Side-chain preferences of a minibinder against a DsrE family protein

A histidine stands at the start of a helix, just past a short loop and beside a stretch of largely nonpolar surface, on a DsrE family protein from an unclassified Lebetimonas. This site is the target of an 87-residue helical minibinder. The structures and binding outcomes described here all come from a model that predicts structure, and none has been measured.

The target sequence, which may be one domain of the full protein, is: MKQEKWVMQLLEPSHYVHLFNMLHANMEEVDIKVVVVGGAVLPAFAHGHLKEKIEEFAAKGVDFNFCINSMHLLGLDSKDLPEGTSIASEGGLQAINAYRKAGYTYFVVA

The starting binder is: GFIRLIKRLRGMGLSKDQIRRVTAAAKAEARRAGDQRLALLIEFFSATVEQYFAYNTEEDPDLSPFSPRTYRRLEELILRVGERVRQ

Modelled complex:
């Protein structure tokens, strides 16, 4: 059983490489949830390499949650959601707080 | 697309770190001008820059949500700032 639980907030689109490196290094030992907010949501909804990498990690068990408020501000359609991922339907901050209350340690991806 | 633009910046002799400075300065300029669509596209470009250098990505993301005019404005701004950074 994994003993550590992390919720990782991703705000900057340019930090996806750092996120993926952290996931690769830790996901077998740590239960990791990712909450994507702000401008970082945009590249995830565009067909291409970055969306494909998100889907690969999701297929391996990483739970990605995309902030509904950021999706609305960016004009993004839920039909373009990466496969195997979820929408944080009450907002990204609410999702992070819910994970914290469930015992997840909060990190911001930098 | 984005990959061609990255390759143009490299062809000007810019390093990875200089290209990062270009995207940061271009984003700041777009934000000062109040151009939110352009600023968003620059952020998308910066994410692609990082993917390019980390994974040798040669595939452009689908940019259909952005108008060709917005893309031309991105290209013009990035190259202008790139020339400034090169000097």
């Amino acid at each position: 059983m994994k003993q550590e639980k992390w919720v990782m907030q991703l705000l900057e689109p340019s930090h996806y490489v750092h996120l993926f490196n952290m996931l690769h290094a830790n996901m077998e030992e740590v239960d990791i949830k990712v909450v994507v907010v702000g401008g970082a949501v945009l590249p995830a909804f565009a067909h291409g390499h970055l969306k494909e990498k998100i889907e690969e990690f999701a297929a391996k068990g990483v739970d990605f949650n995309f902030c509904i408020n950021s999706m609305h501000l960016l004009g993004l359609d839920s039909k373009d959601l990466p496969e195997g991922t979820s929408i944080a339907s009450e907002g990204g901050l609410q999702a992070i707080n819910a994970y914290r209350k469930a015992g997840y340690t909060y990190f911001v991806v930098a | 697309g984005f990959i061609r633009l990255i390759k143009r910046l490299r062809g000007m002799g810019l390093s990875k770190d200089q290209i990062r400075r270009v995207t940061a300065a271009a984003k700041a300029e777009a934000r000062r001008a109040g151009d939110q669509r352009l600023a968003l596209l620059i952020e998308f470009f910066s994410a692609t820059v990082e993917q390019y250098f980390a994974y040798n990505t040669e595939e452009d993301p689908d940019l259909s949500p952005f108008s060709p005019r917005t893309y031309r404005r991105l290209e013009e701004l990035i190259l202008r700032v790139g020339e400034r950074v090169r000097q």

The binder meets the target mainly through its third helix and the loop that follows. Along that helix, Leu40 and Phe44 cover a nonpolar patch formed by the target's Leu42, Pro43, Ala46 and Leu74. The binder's Glu43, Ala47, Glu50 and Ala54 face the target's Pro13, Ser14 and Val17, while its Gln51, Tyr55 and Thr57 gather around the histidine, His49. Each mutant is made from the best design so far, called the incumbent, and is ranked against it on predicted binding. Every mutation is in the binder.

The first mutant is Asp62→Asn, at a loop residue whose backbone forms a hydrogen bond with the backbone of the target's His47. It ranks lower, and the starting design remains the incumbent. Asn62 keeps the backbone bond, but the hydrogen bond from the binder's Gln51 to the target's His49 disappears. Since the two side chains are nearly the same shape, the carboxylate itself may matter, perhaps by steadying the loop.

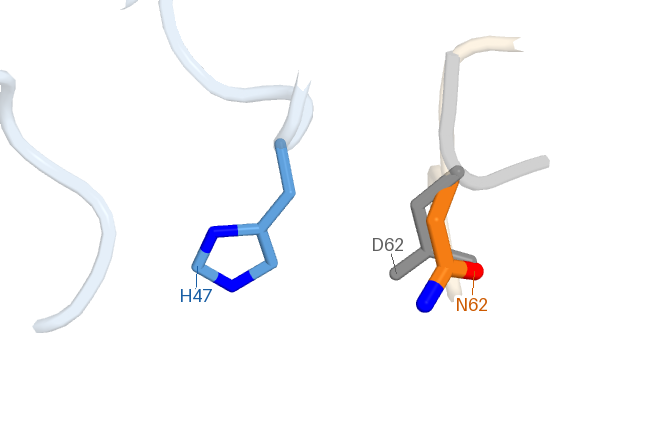
Asp62→Asn beside the target's His47, with the old side chain in gray, the new one in orange and the target's residues in blue. Each close-up shows one of several predicted models, with close polar atoms joined by dashes; the text follows the consensus of the predictions, so the two can differ.

Arg8→Glu reverses a charge in the first helix, at a position with no persistent contact with the target. The ranking is essentially unchanged, and the mutation is not kept. Glu8 makes no lasting contact either, so its charge is probably too remote to count.

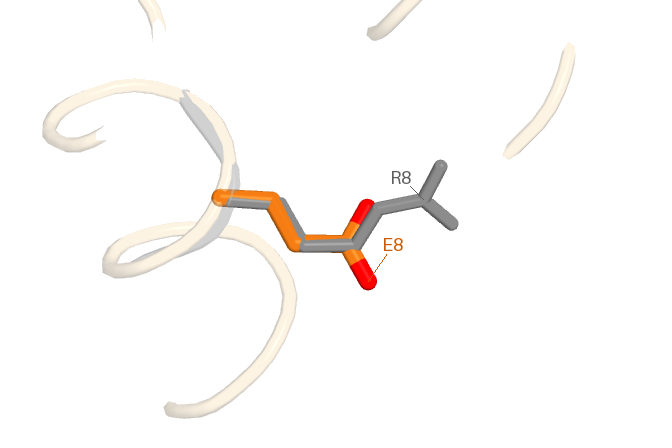
Arg8→Glu, with no target residue near enough to be drawn.

In the third helix, Glu43→Met replaces an acid that rests against the target's Pro13. This mutant ranks lower and is set aside. Methionine retains the Pro13 contact and also reaches the target's Gly39, so lost packing does not explain the result. The carboxylate may contribute something that a neutral side chain cannot, although the contacts do not show what.

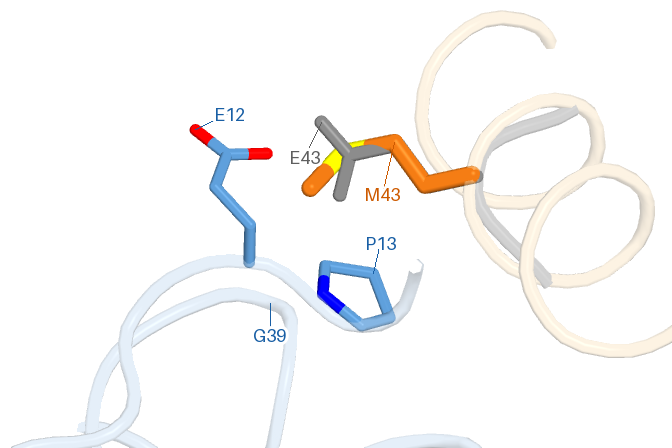
Glu43→Met with the target's Glu12, Pro13 and Gly39.

Thr57→Pro alters the loop just after the third helix, where the threonine lies against the target's His49. The mutant ranks higher and becomes the incumbent. Pro57 touches the same histidine, while the binder's Leu40 loses its contact with the target's Leu42. With no new partner to account for the gain, a plausible cause is the proline ring, which restricts the backbone and may hold the loop in a shape suited to His49.

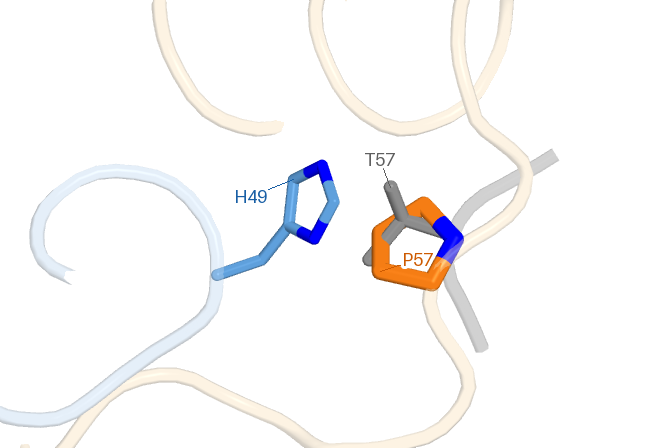
Thr57→Pro next to the target's His49.

Glu83→Arg reverses a charge in the fourth helix, where the glutamate has no regular partner on the target. The mutant ranks level with the incumbent, which is retained. Arg83 likewise stays clear of the target, and the position appears indifferent to the sign of its charge.

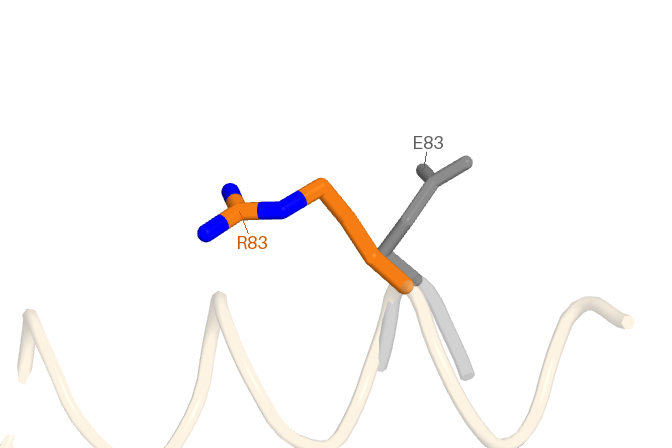
Glu83→Arg, which has no target residue close enough to show.

The next mutant combines Leu40→Lys with Ala47→Gly. In the incumbent, the leucine touches the target's Leu74 and the alanine touches its Pro13. The pair ranks far lower and is discarded. The model cannot place this binder with any confidence, so there are no new contacts to interpret. Lysine would bring a charge to a nonpolar patch, and glycine would remove a methyl group and loosen the helix. Either or both could be responsible.

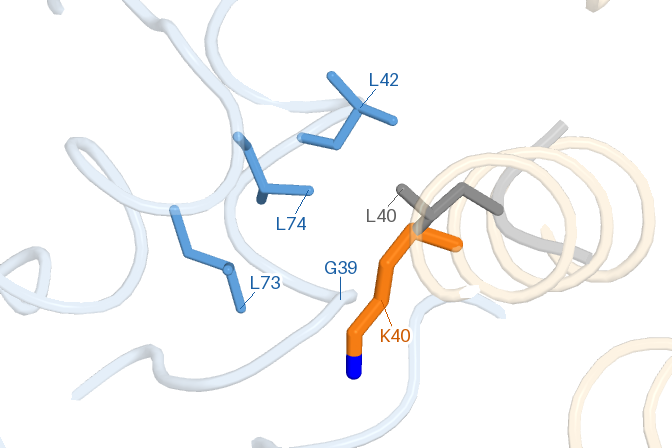
Leu40→Lys with the target's Gly39, Leu42, Leu73 and Leu74.

Gln51→Asn shortens an amide side chain that now lies against the target's His49 and Leu50. The rank holds about steady, and glutamine stays. Asn51 preserves both contacts and forms a hydrogen bond to His49, and the binder's Leu40 regains the target's Leu42. These additions bring no evident benefit, perhaps because a hydrogen bond here merely replaces one that the histidine could make with water.

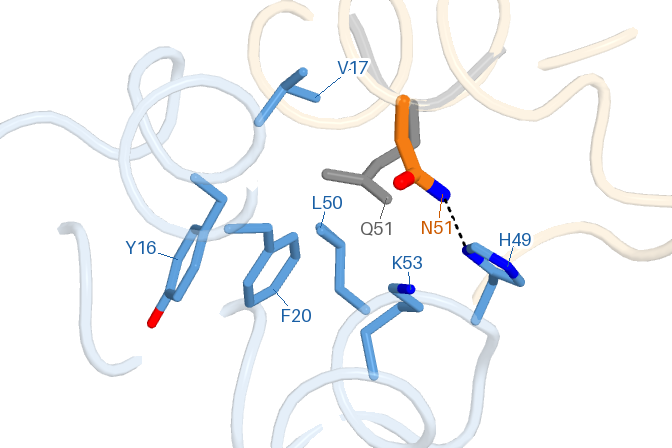
Gln51→Asn among the target's Tyr16, Val17, Phe20, His49, Leu50 and Lys53.

Phe44→Tyr adds a hydroxyl to the ring that covers the target's Leu42, Pro43 and Ala46. The result ranks far lower, and phenylalanine is kept. Tyr44 holds on to Pro43 alone, and the binder's Tyr55 loses the target's Phe20. A salt bridge appears between the binder's Lys27 and the target's Glu12, and the binder's Leu40 meets the target's Leu42, but these do not compensate. The hydroxyl probably finds no polar partner in the patch and displaces the ring, shifting contacts along the helix.

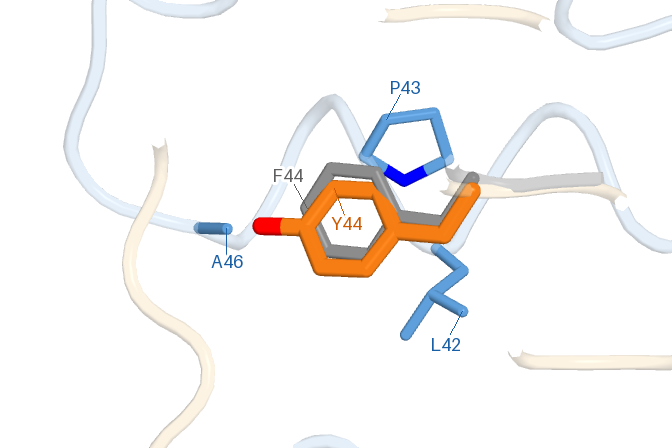
Phe44→Tyr against the target's Leu42, Pro43 and Ala46.

Pro61→Tyr places a large aromatic residue in the binder's loop, where the proline only grazes the target's His47 and Gly48. This mutant ranks far below the incumbent and is dropped. Tyr61 does settle against the target's Gly48 and Leu50, so closer contact is not sufficient. The proline may be needed to shape the backbone next to Asp62, or the tyrosine may crowd the two loops.

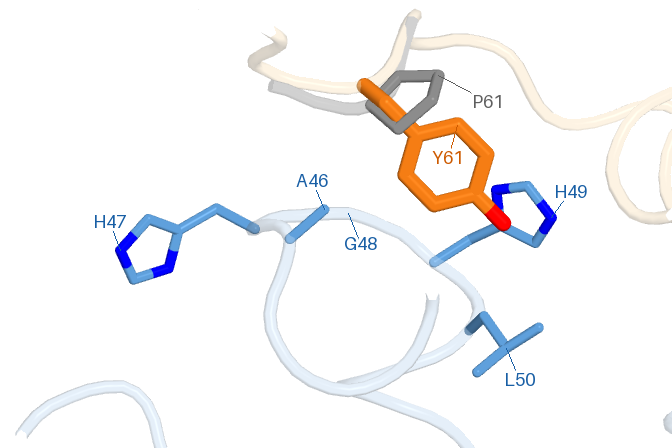
Pro61→Tyr near the target's Ala46, His47, Gly48, His49 and Leu50.

Further along the loop, Pro65→Leu replaces a proline that has no sustained contact with the target. A higher rank makes this mutant the incumbent, now carrying Pro57 and Leu65. The leucine brushes the target's Leu42 and Leu76. It may extend the nonpolar cover at the edge of that patch, but the contacts are faint, and greater backbone freedom could also contribute.

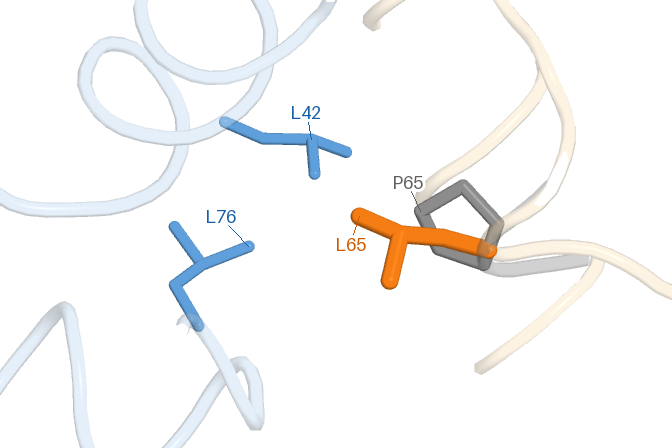
Pro65→Leu with the target's Leu42 and Leu76.

Glu43→Gln and Glu50→Ser together remove two acids from the third helix. Glu43 at this stage skims the target's Pro13 and Gly39, and Glu50 lies against its Ser14. The double mutant ranks far lower and is not adopted. Gln43 keeps only a light touch on Pro13, and Ser50 forms a hydrogen bond to the backbone of Ser14. The binder's Ala47 gains the target's Pro43, while its Gln51 loses the target's His49. Loss of negative charge is a possible cause, though the two positions cannot be separated here.

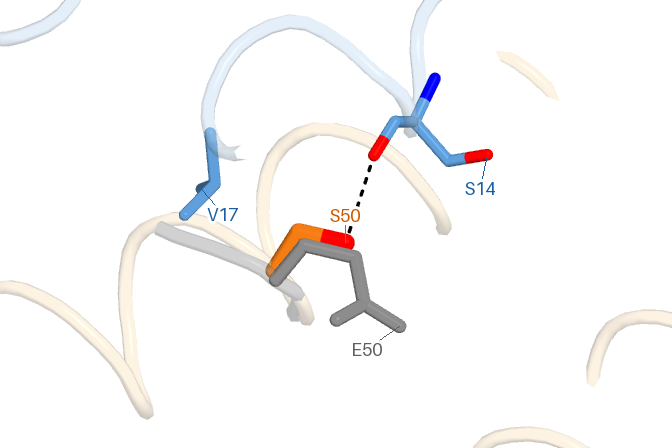
Glu50→Ser beside the target's Ser14 and Val17.

Glu50→Arg, made alone, reverses the charge that lies against the target's Ser14. It ranks far lower, leaving the incumbent in place. Arg50 still touches Ser14, and the binder's Leu65 sits more firmly against the target's Leu76, so the contacts offer little explanation. Ser14 lies near the amino-terminal end of a target helix, where backbone amides tend to favor a nearby acid, and the target's His15 is also close. That setting may suit glutamate better than a neutral or positive residue.

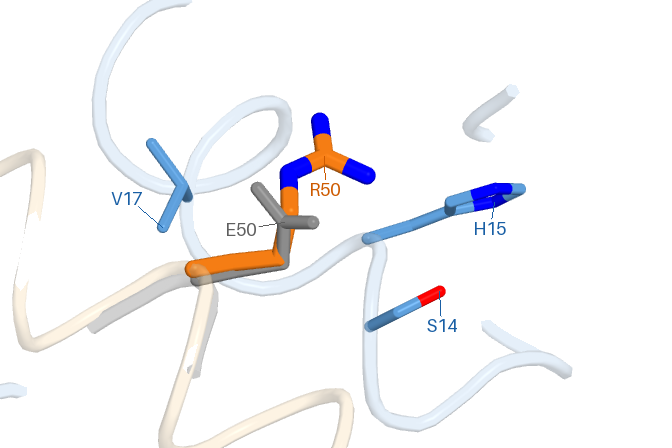
Glu50→Arg with the target's Ser14, His15 and Val17.

Ala47→Ser is paired with Asp62→Leu. The alanine contacts the target's Pro13, and the aspartate both rests against the target's His47 and shares a backbone hydrogen bond with it. This combination ranks lower and is rejected. Ser47 bonds to the backbone of Pro13 and touches both that residue and the target's Pro43. Leu62 loses the backbone bond and makes only glancing contact with the target's Ala46 and His47, while the binder's Leu63 moves onto the target's Leu42 and Ala46. The loop seems to rearrange, which agrees with the earlier cost of replacing Asp62, but the serine may share the blame.

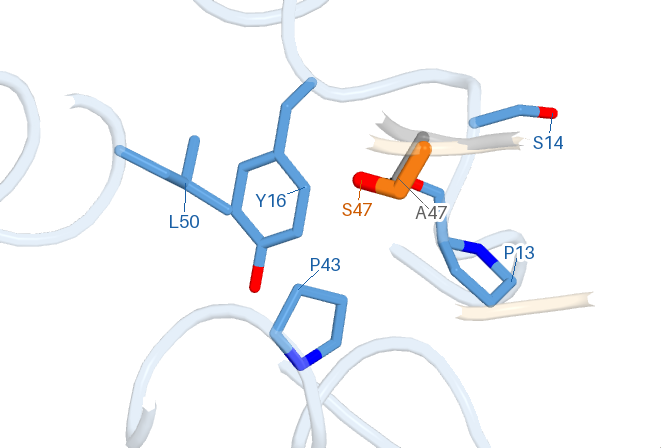
Ala47→Ser among the target's Pro13, Ser14, Tyr16, Pro43 and Leu50.

Phe44→Trp and Glu50→Met change the ring over the target's Leu42, Pro43 and Ala46 and the acid beside its Ser14. The incumbent stands, as this mutant ranks lower. Both new residues keep their predecessors' partners, although the binder's Asp62 no longer rests against the target's His47. Tryptophan thus appears able to cover the patch in a way that tyrosine does not. The decline could reflect its bulk, the missing acid at position 50, or both.

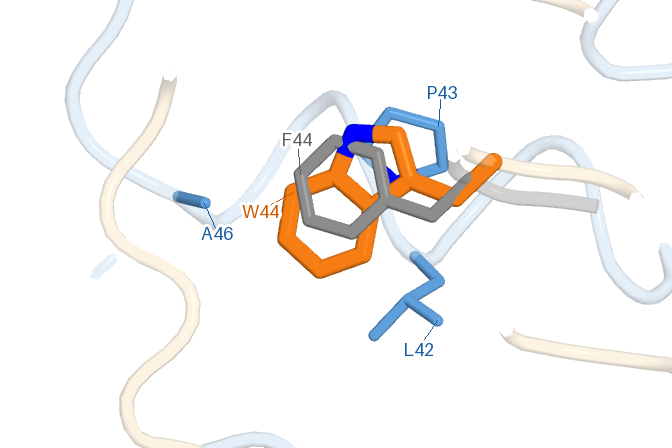
Phe44→Trp over the target's Leu42, Pro43 and Ala46.

Leu40→Tyr comes with Gln51→Met. In the incumbent, the leucine touches the target's Leu42 and Leu74, and the glutamine its His49 and Leu50. The mutant ranks higher, and both mutations join Pro57 and Leu65 in a new incumbent. Tyr40 contacts Leu74 alone, whereas Met51 keeps the glutamine's partners and adds the target's Phe20. The binder's Glu43 settles against the target's Pro13 and comes close to the like-charged Glu12. A flexible, nonpolar methionine plausibly suits the aromatic and aliphatic groups around it, but neither mutation is tested alone, so the gain belongs to the pair.

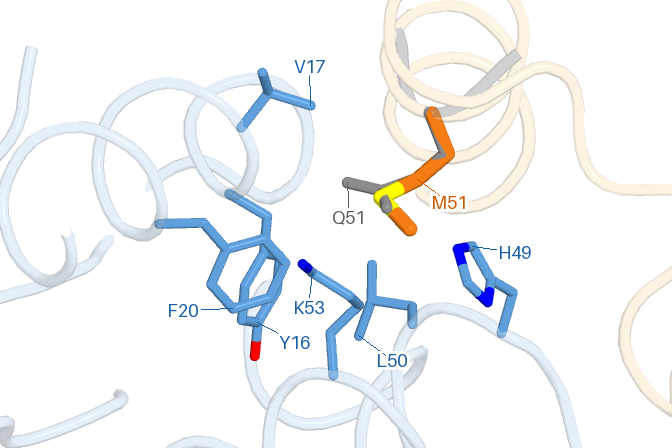
Gln51→Met surrounded by the target's Tyr16, Val17, Phe20, His49, Leu50 and Lys53.

In the second helix, Lys27→Arg exchanges the basic residue that now forms a salt bridge with the target's Glu12. The two designs rank about equally, and lysine is retained. Arg27 makes the same bridge, and the binder's Glu43 no longer sits close to Glu12. Either positive group seems adequate, and easing the nearby repulsion has no apparent effect.

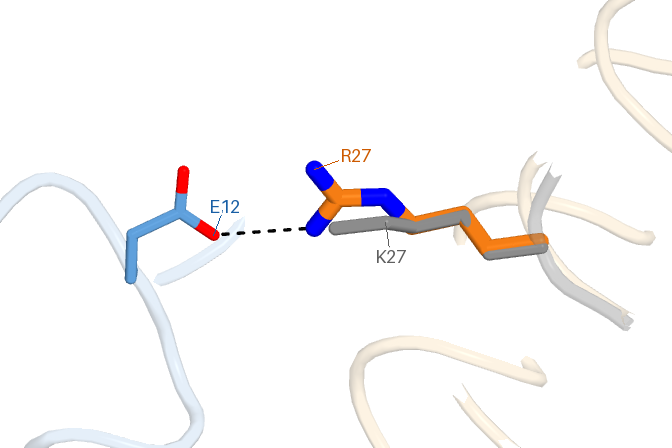
Lys27→Arg facing the target's Glu12.

Ala47→Leu and Glu50→Gln alter the residues that touch the target's Pro13 and Ser14, respectively. Together they rank far lower, and neither is carried forward. Leu47 reaches the target's Pro13, Tyr16, Pro43 and Leu50, Gln50 bonds to the backbone of Ser14, and the binder's Leu65 rests against the target's Leu76. The leucine may overfill a space suited to alanine, but the mutant also lacks Glu50, whose replacement accompanies a fall in rank every time.

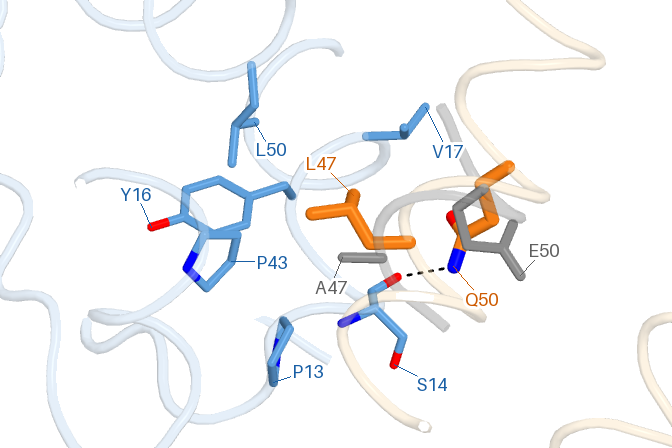
Ala47→Leu and Glu50→Gln with the target's Pro13, Ser14, Tyr16, Val17, Pro43 and Leu50.

The best design overall carries Leu40→Tyr, Gln51→Met, Thr57→Pro and Pro65→Leu. It ranks far higher than the starting binder, and its interface is predicted with confidence.

Its sequence is: GFIRLIKRLRGMGLSKDQIRRVTAAAKAEARRAGDQRLAYLIEFFSATVEMYFAYNPEEDPDLSLFSPRTYRRLEELILRVGERVRQ

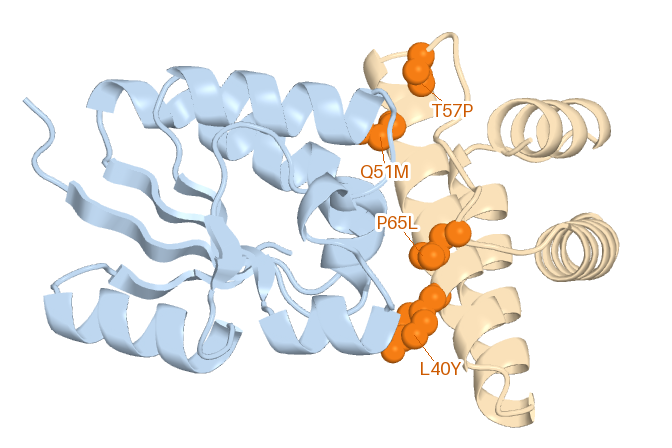
The final complex, with the target in pale blue, the binder in pale orange and the side chains that differ from the start as orange spheres.

For this target, the predictions favor an interface built on the binder's third helix and the adjoining loop. Phenylalanine at position 44 covers the target's Leu42, Pro43 and Ala46, with the binder's Phe66 also on Leu42. Tyr40 against the target's Leu74 and Met51 against its Phe20, His49 and Leu50 are favored as a pair. The binder's Tyr55 and Pro57 complete the surroundings of His49, and its Ala54 meets the target's Val17, although positions 54, 55 and 66 are untested. Along the target's Pro13 and Ser14, the preference is for glutamate at binder positions 43 and 50 and, on the evidence of double mutants only, alanine at 47. The binder's loop does best with Pro61, Asp62 and a leucine at 65, and either lysine or arginine at position 27 can pair with the target's Glu12.

The predictions disfavor tyrosine at binder positions 44 and 61, arginine at 50, methionine at 43 and the loss of aspartate at 62, as well as lysine at 40 combined with glycine at 47. Charge reversals at the remote positions 8 and 83 make little difference. Added contacts and hydrogen bonds are an unreliable guide at this site, since they often appear in mutants that rank no higher or far lower.